# Mutating a nanobody against an Arachnia acyl carrier protein

The target was an acyl carrier protein from Arachnia, or possibly one domain of it.

Target sequence: MDVEMVETALIDHLVETYLDGDKDGLTPETPLLELNILDSVEILSVVRFIHDRFGKAVPLTRVVPENFSTVRRIRDIILEGEEENR

Starting nanobody, numbered sequentially along its chain: QVQLVESGGGSVQPGESLRLSCQASGRVRGLFLMAWYRQAPGKQRELVARILSSGSAKYGDSAWGRFTISRDNTRNTVYLQMTSLNVEDTAVYYCNGYEGISDPVEGDELYWGRGTQVTVSS

Computed backbone of the complex, before any changes:
């Protein structure tokens, strides 16, 4: 998976699910938790999305707020497994 | 740069209403998200409500259906209508704004107001 494809899929999901289709202003660096675009319950929904969309099971030890603070951070979780699984 | 100025705070009795306003001024390029937070003495700052430029709103637990956030995009202003106030609503209320700019030169900007005091006492 390439970086841009993963970021685009994450942004599209967040926009459709939490932002009512409003894509303006969401970037890979947007502080999702600080701005309350995501809350701690919604992190679990993102983990399920990662599994359903990318076939990745996020380890429970990685399901912590700092790993879901931005699109870039979530992307890194997704791509981390590819490096190890090669 | 953008400045956020809150107004509308004050002292009221339990059960009364207040309407807070926050106007953004300066070089406003597009506030994707505006929000109200509050901080009571000895407590951590908490979200009251946030609203997107589209009008889509999300409320924190403290709002309990008593508060309504709205915005006027032509005036770059966000409002918080507070009803059925109680002593637990006593806090400094802060305006927050976020400009998410995908332009590689300018970048994202997060702004905070200085806050306005709301006091609810019998």
């Amino acid at each position: 998976m390439d970086v841009e494809m993963v970021e685009t899929a994450l942004i599209d999901h967040l926009v459709e699910t939490y932002l009512d289709g409003d894509k303006d202003g969401l970037t890979p660096e947007t502080p999702l938790l600080e701005l309350n675009i995501l809350d701690s319950v919604e992190i679990l929904s993102v983990v399920r999305f990662i599994h359903d969309r990318f076939g990745k099971a996020v380890p429970l030890t990685r399901v912590v707020p700092e790993n879901f603070s931005t699109v870039r951070r979530i992307r890194d979780i997704i791509l981390e497994g590819e490096e190890e699984n090669r | 740069q953008v400045q956020l100025v809150e107004s509308g705070g004050g002292s009221v009795q339990p059960g009364e209403s207040l309407r807070l306003s926050c106007q953004a001024s300066g070089r406003v390029r597009g506030l994707f998200l505006m929000a109200w937070y509050r901080q009571a003495p000895g407590k951590q700052r908490e979200l009251v409500a946030r609203i997107l430029s589209s009008g889509s709103a999300k409320y924190g637990d403290s709002a309990w259906g008593r508060f309504t956030i709205s915005r006027d995009n032509t005036r770059n202003t966000v409002y918080l209508q507070m009803t059925s106030l109680n002593v637990e609503d006593t806090a400094v209320y802060y305006c927050n704004g976020y400009e998410g700019i995908s332009d590689p030169v300018e970048g994202d900007e997060l702004y905070w107001g200085r806050g306005t005091q709301v006091t609810v006492s019998s």

All structures were predicted, and every statement about binding rests on a computed assessment of them rather than on measurement.

## Y98→R/I101→H

Both mutations lay in the binder's CDR3. Y98 had hydrogen-bonded to target T30 and packed against T30, P31 and L35, while I101 only grazed target T27.

The modelled interface deteriorated sharply, and the starting design remained the incumbent. The candidate could not be placed with confidence, so its contacts were unknown. Arginine may have been a poor substitute for an aromatic ring on this largely nonpolar patch, although H101 could also have contributed.

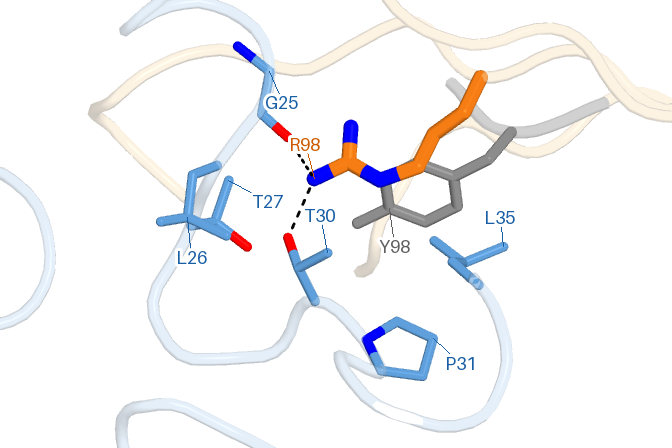
Y98→R near target T30, P31 and L35, with the old side chain gray, the new one orange and target residues blue. In every panel, a dashed line is a polar contact in that particular model; the text follows the consensus of the predictions, so the two can differ.

## F32→V/S53→R/A57→T

In CDR1, F32 had rested on target L19, D22, D24 and G25. In CDR2, S53 had hydrogen-bonded to target D22, and A57 had no consistent contact.

This candidate was predicted to bind more tightly and became the incumbent. R53 formed a salt bridge with target D22, V32 packed only against G25, and T57 stayed out of contact. Binder S54 gained a hydrogen bond to target D20, while binder K58 lost one to the target's N36 backbone. A positive charge beside this acidic loop was a plausible benefit, but no mutation was tested alone.

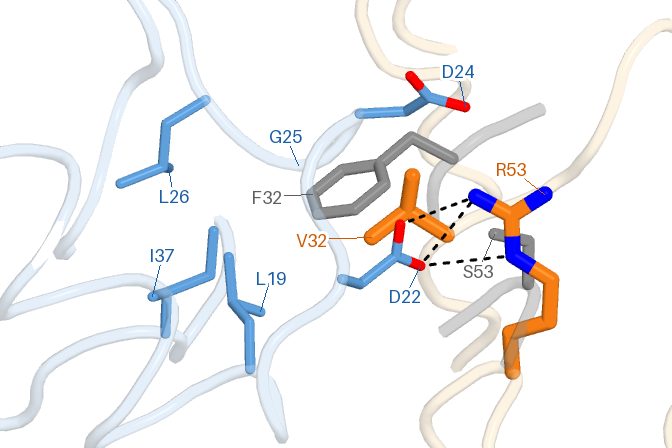
F32→V/S53→R beside target L19, D22, D24 and G25.

## L52→M/S53 site R53→L

Within CDR2, L52 had packed against target L19, and R53 had paired with target D22.

Predicted binding was much weaker, and the incumbent was kept. M52 still met L19, but L53 scarcely reached D22, and binder S54 shifted its hydrogen bond from target D20 to D22. Exchanging a salt bridge for a hydrocarbon beside a carboxylate probably accounted for part of the decline.

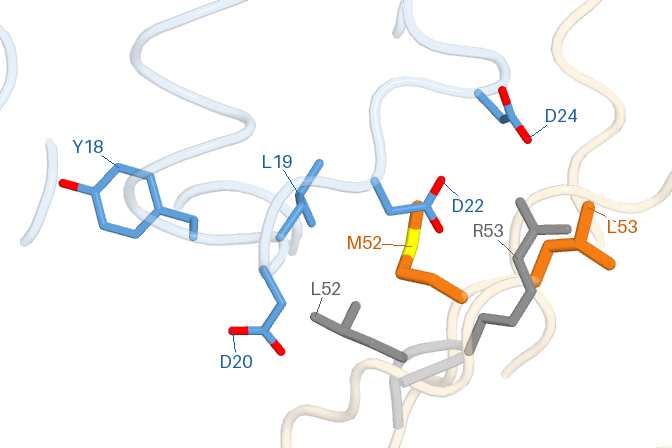
L52→M/R53→L near target L19, D20 and D22.

## V32→Y/S56→E

Binder V32 had touched target G25, and S56 in CDR2 had hydrogen-bonded to target D20.

The modelled interface deteriorated, so neither mutation was retained. Y32 packed against target D22 and G25 and hydrogen-bonded to the D22 backbone. E56, however, replaced its hydrogen bond with a negative charge close to D20, and repulsion may have outweighed the tyrosine's added contacts.

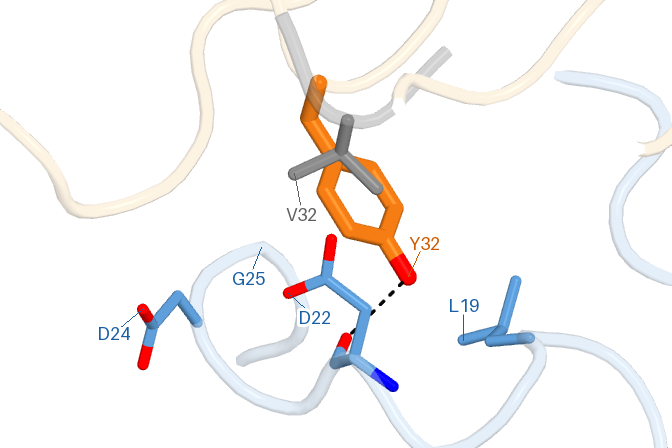
V32→Y beside target D22, D24 and G25.

## V32→I/S56→R/Y98→G

In the incumbent, V32 lay against target G25 and S56 bonded to D20. Binder Y98 packed on target T30 and L35, with hydrogen bonds to T30 and the G25 backbone.

A large deterioration of the modelled interface left the incumbent in place. No reliable binding arrangement emerged. Removing the entire Y98 side chain seemed the likeliest cause, though the other mutations could not be excluded.

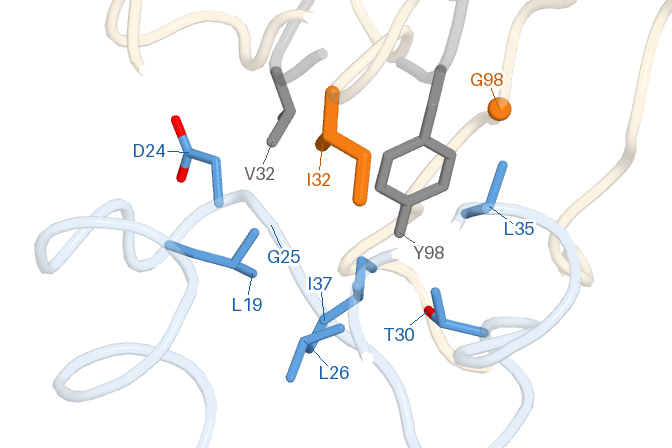
V32→I/Y98→G near target G25, T30 and L35.

## R53→F/S56→T/N96→S

Binder R53 and S56 had engaged target D22 and D20, respectively, and N96 in CDR3 had brushed target L35.

The candidate was predicted to bind more weakly and was discarded. T56 preserved the hydrogen bond to D20, but F53 hardly touched D22 and S96 made no lasting contact. As with leucine at position 53, loss of the charge pair was a reasonable explanation.

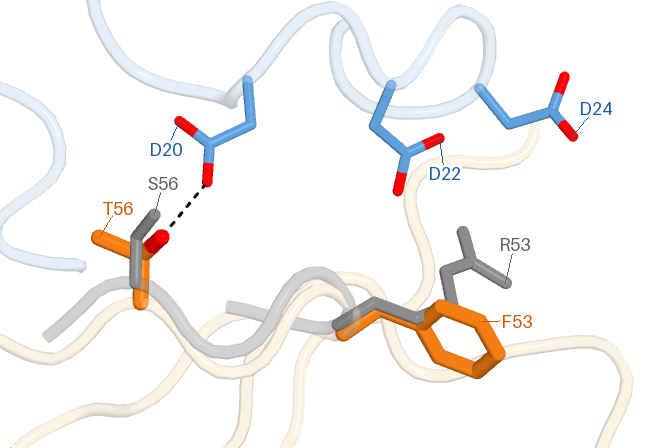
R53→F/S56→T facing target D20, D22 and D24.

## L33→I/R53→K/S56→A

L33 in CDR1 had made marginal contact with target L35 and I37. Binder R53 had held the salt bridge to target D22, and S56 the hydrogen bond to D20.

The incumbent survived, as the candidate's modelled interface deteriorated. I33 packed against L35 and I37, and K53 formed salt bridges with both D22 and D24. However, A56 could not bond to D20, and binder L110 lost its packing on target L35. These losses may have dominated, and a positive charge at position 53 did not by itself secure the result.

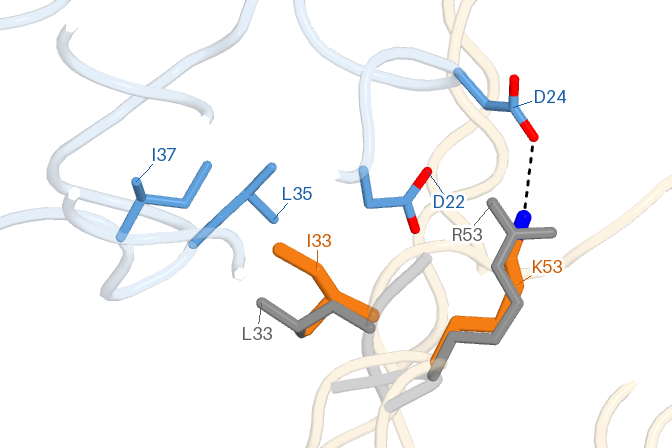
L33→I/R53→K near target D22, D24, L35 and I37.

## R50→E/S56→N/N96→E

R50 in CDR2 had lightly touched target Y18, L35 and N36. Binder S56 had bonded to target D20, and N96 had grazed L35.

Binding was predicted to weaken greatly, and the mutations were dropped. E50 hydrogen-bonded to target N36, N56 kept the bond to D20, and E96 remained peripheral. Binder K58 regained its bond to the N36 backbone but lost its salt bridge with target D39. Making the binder more negative against an acidic target probably cost more than the new bonds returned.

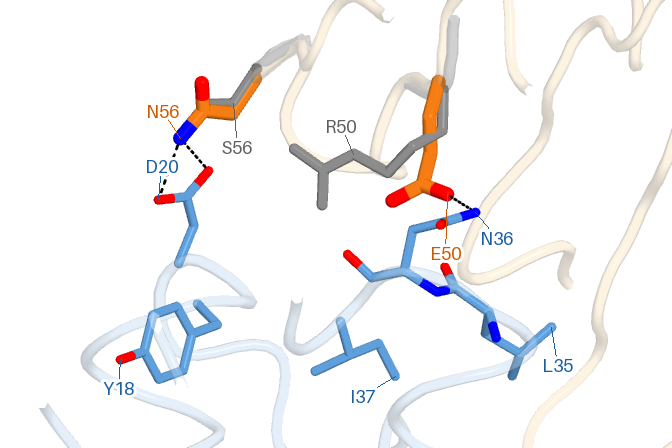
R50→E/S56→N near target Y18, D20 and N36.

## V105→P/D108→P

In CDR3, V105 had no persistent target contact, whereas D108 had hydrogen-bonded to target T30.

The modelled interface improved, and both prolines entered the incumbent. P105 remained out of contact, P108 packed against target E29, T30 and P31, and binder I101 gained packing on target D24. The prolines may have stiffened CDR3 in a suitable shape, and removing a negative charge near target E29 may also have helped. Their separate effects were unresolved.

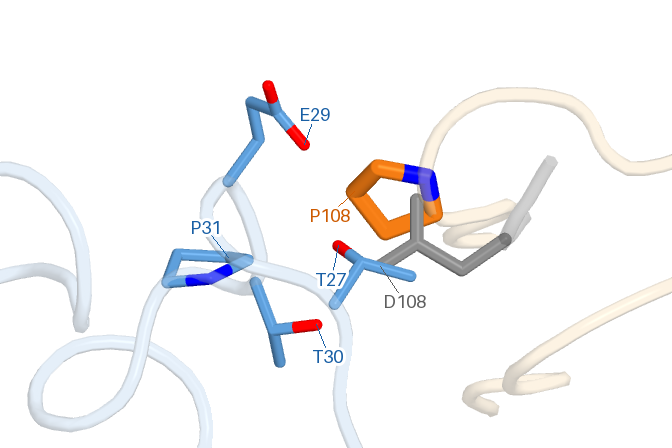
D108→P beside target E29, T30 and P31.

## L52→Y/I101→S

Binder L52 had packed against target L19. I101 now lay against target D24 and L26, and its backbone hydrogen-bonded to that of D24.

This pair was predicted to bind far more weakly and was not adopted. Y52 kept contact with L19 and bonded to the target's Y18 backbone, but S101 only skimmed target T27. Binder P108 also lost its packing on target E29 and T30, suggesting that isoleucine had helped seat CDR3.

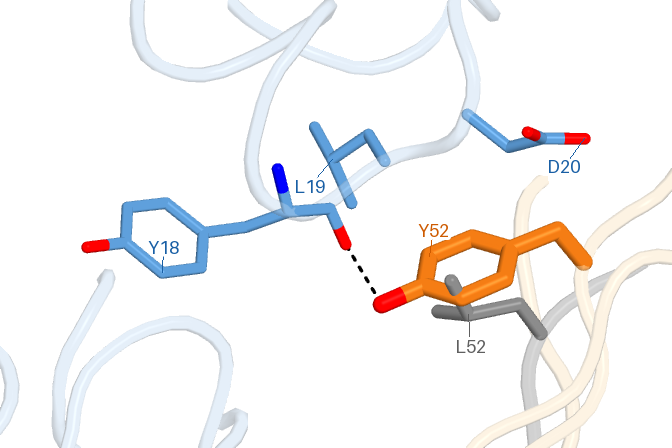
L52→Y near target Y18, L19 and D20.

## G100→D/E106→Q

G100 in CDR3 had sat just within reach of target D24 and G25, and binder E106 had no regular contact.

The modelled interface deteriorated, leaving the incumbent unchanged. D100 pressed against target D24, while Q106 stayed clear. Binder I101 lost its backbone bond and packing with D24, and Y98 lost its packing on target G25. An acidic side chain in place of glycine may have both crowded and repelled the target loop.

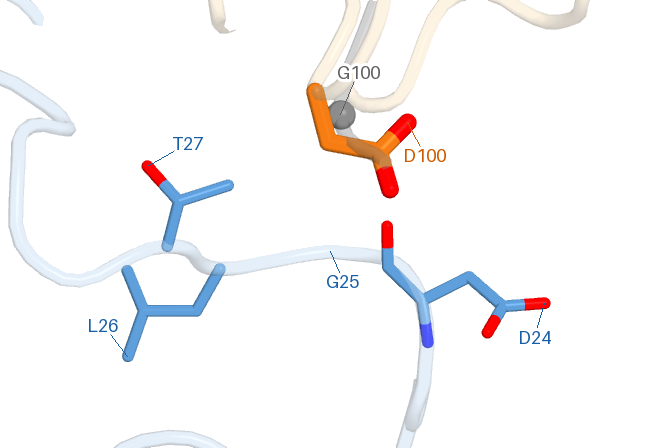
G100→D beside target D24, G25 and L26.

## V32→Y/L52→Y/L110→M

Binder V32 had contacted target G25, L52 had contacted L19, and L110 in CDR3 had packed against target P31 and L35.

Predicted binding fell steeply, and the incumbent stood. The complex was too uncertain for contacts to be assigned. Each tyrosine had been accommodated in an earlier model, so together they may have crowded the target around L19, but an effect of M110 was also possible.

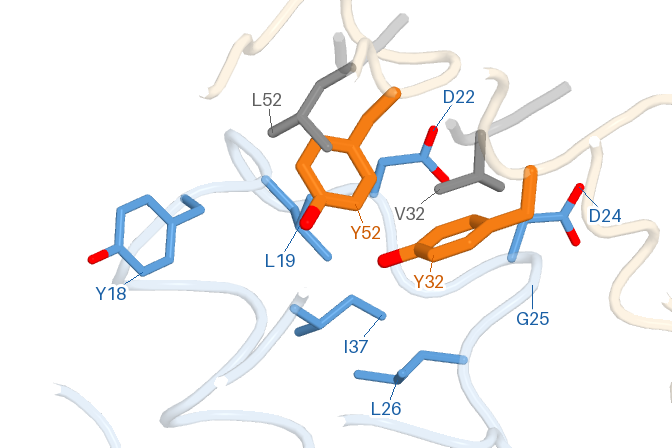
V32→Y/L52→Y near target Y18, L19, D22 and G25.

## Y98→N/E106→H

Binder Y98 had packed against target G25, T30 and L35 and hydrogen-bonded to T30 and the G25 backbone. E106 had not engaged the target.

The modelled interface deteriorated markedly, and the candidate was rejected. N98 retained only the packing on L35, and H106 barely reached target E29. Asparagine was presumably too short to span this patch, consistent with the results for candidates carrying arginine or glycine there.

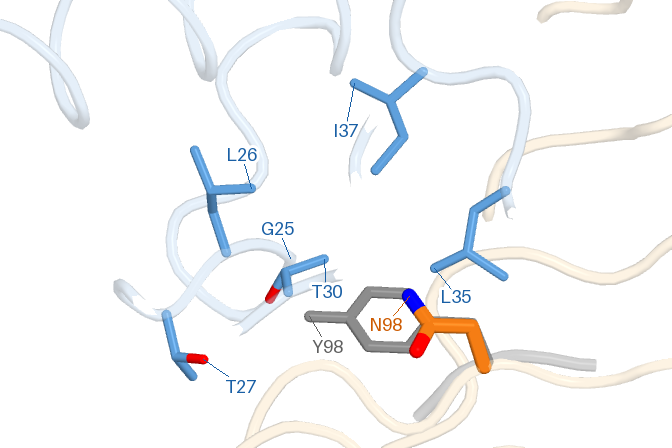
Y98→N near target G25, T30 and L35.

## R53→H/L110→D

Binder R53 had formed the salt bridge with target D22, and L110 had covered target P31 and L35.

Much weaker binding was predicted, so the incumbent was retained. H53 had no stable contact, and D110 touched L35 but no longer P31. Both the lost charge pair and a carboxylate on a nonpolar surface could have been responsible.

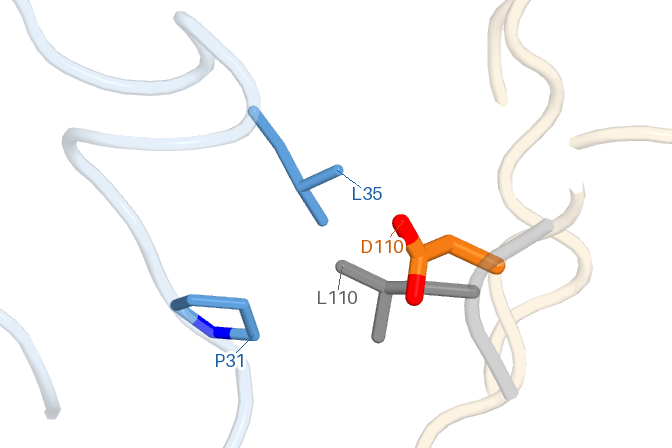
L110→D beside target P31 and L35.

## L33→E/I101→N

Binder L33 had grazed target L35 and I37. I101 had packed against target D24 and L26 and made the backbone bond to D24.

The modelled interface deteriorated severely, and neither mutation was carried forward. E33 lay against target L35, a poor setting for a charge, while N101 barely met D24. As with serine, the backbone bond disappeared, suggesting that it depended on side-chain packing at position 101.

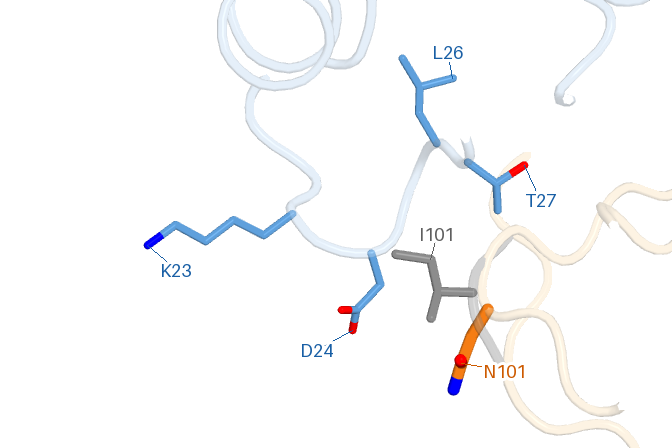
I101→N near target D24, L26 and T27.

## E99→R/L110→V

In CDR3, E99 had made no consistent contact, and L110 had packed against target P31 and L35.

Predicted to bind more tightly, this candidate replaced the incumbent. V110 kept both contacts, and R99 only brushed target D24. Binder V32 moved from target G25 onto L19 and D22, and R50 gained packing on target N36, while Y98 and P108 lost packing on target G25 and E29, respectively. The new residues' contacts did not explain the gain, though reversing a charge near the acidic loop may have helped.

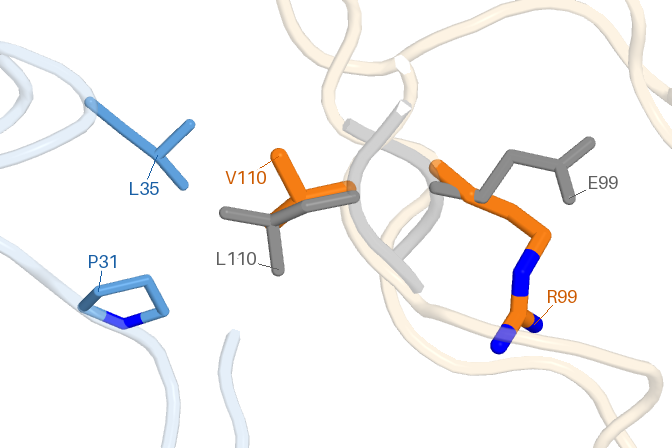
E99→R/L110→V, with target P31 and L35 drawn.

## G100→H/I101→K/V110→R

Binder G100 had lightly touched target D24 and G25. I101 had engaged target D24 and L26, and V110 had packed against P31 and L35.

The modelled interface deteriorated greatly, and the incumbent was kept. The binder shifted on the target: H100 packed against target G25 and T27, K101 lost contact, and R110 formed a salt bridge with target E34. Binder R29 also lost its salt bridge with target D24. Added positive charge apparently could not compensate for the lost nonpolar packing.

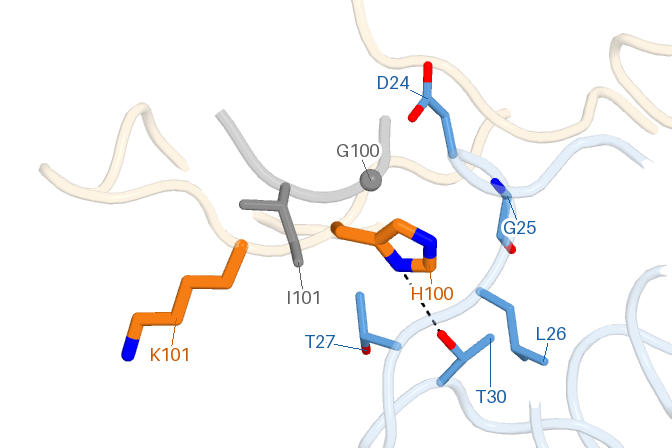
G100→H/I101→K near target D24, G25, L26 and T27, with the old binder superposed on the new pose.

## What the predictions favored

The best design carried F32→V/S53→R/A57→T/E99→R/V105→P/D108→P/L110→V. It had a confidently modelled interface and was predicted to bind far more tightly than the start.

Final sequence: QVQLVESGGGSVQPGESLRLSCQASGRVRGLVLMAWYRQAPGKQRELVARILRSGSTKYGDSAWGRFTISRDNTRNTVYLQMTSLNVEDTAVYYCNGYRGISDPPEGPEVYWGRGTQVTVSS

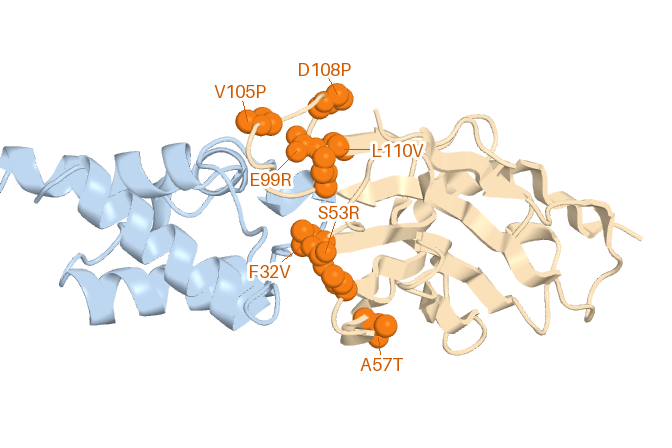
The whole final complex, with the target pale blue, the binder pale orange and side chains that differ from the start as orange spheres.

Because mutations always came in groups, individual preferences remained inferences. Along the target's acidic loop, the predictions favored arginine at binder position 53, pairing with D22 and D24, and small hydrogen-bonding residues at 54 and 56 facing D20. Binder R29 also paired with target D24, and K58 with D39 and E42. Binder Y37 and R50 hydrogen-bonded to target N36, with Y37 also reaching the E34 backbone and L47 packing on N36.

The adjoining surface favored aliphatic binder residues: V32 and L52 against target L19, I101 against D24 and L26, and V110 against P31 and L35. Binder Y98 combined packing on target L26, T30 and L35 with hydrogen bonds to T30 and the G25 backbone, while E109 bonded to target T27 and T30. Glycine at binder position 100 and the prolines at 105 and 108 appeared to suit the shape of CDR3.

The predictions argued against replacing binder Y98, removing the positive charge at 53, or introducing acids at 33, 50, 56 or 100. They also disfavored candidates with tyrosine at 32 or 52, polar residues at 101, or a charge at 110, even when new hydrogen bonds or salt bridges formed.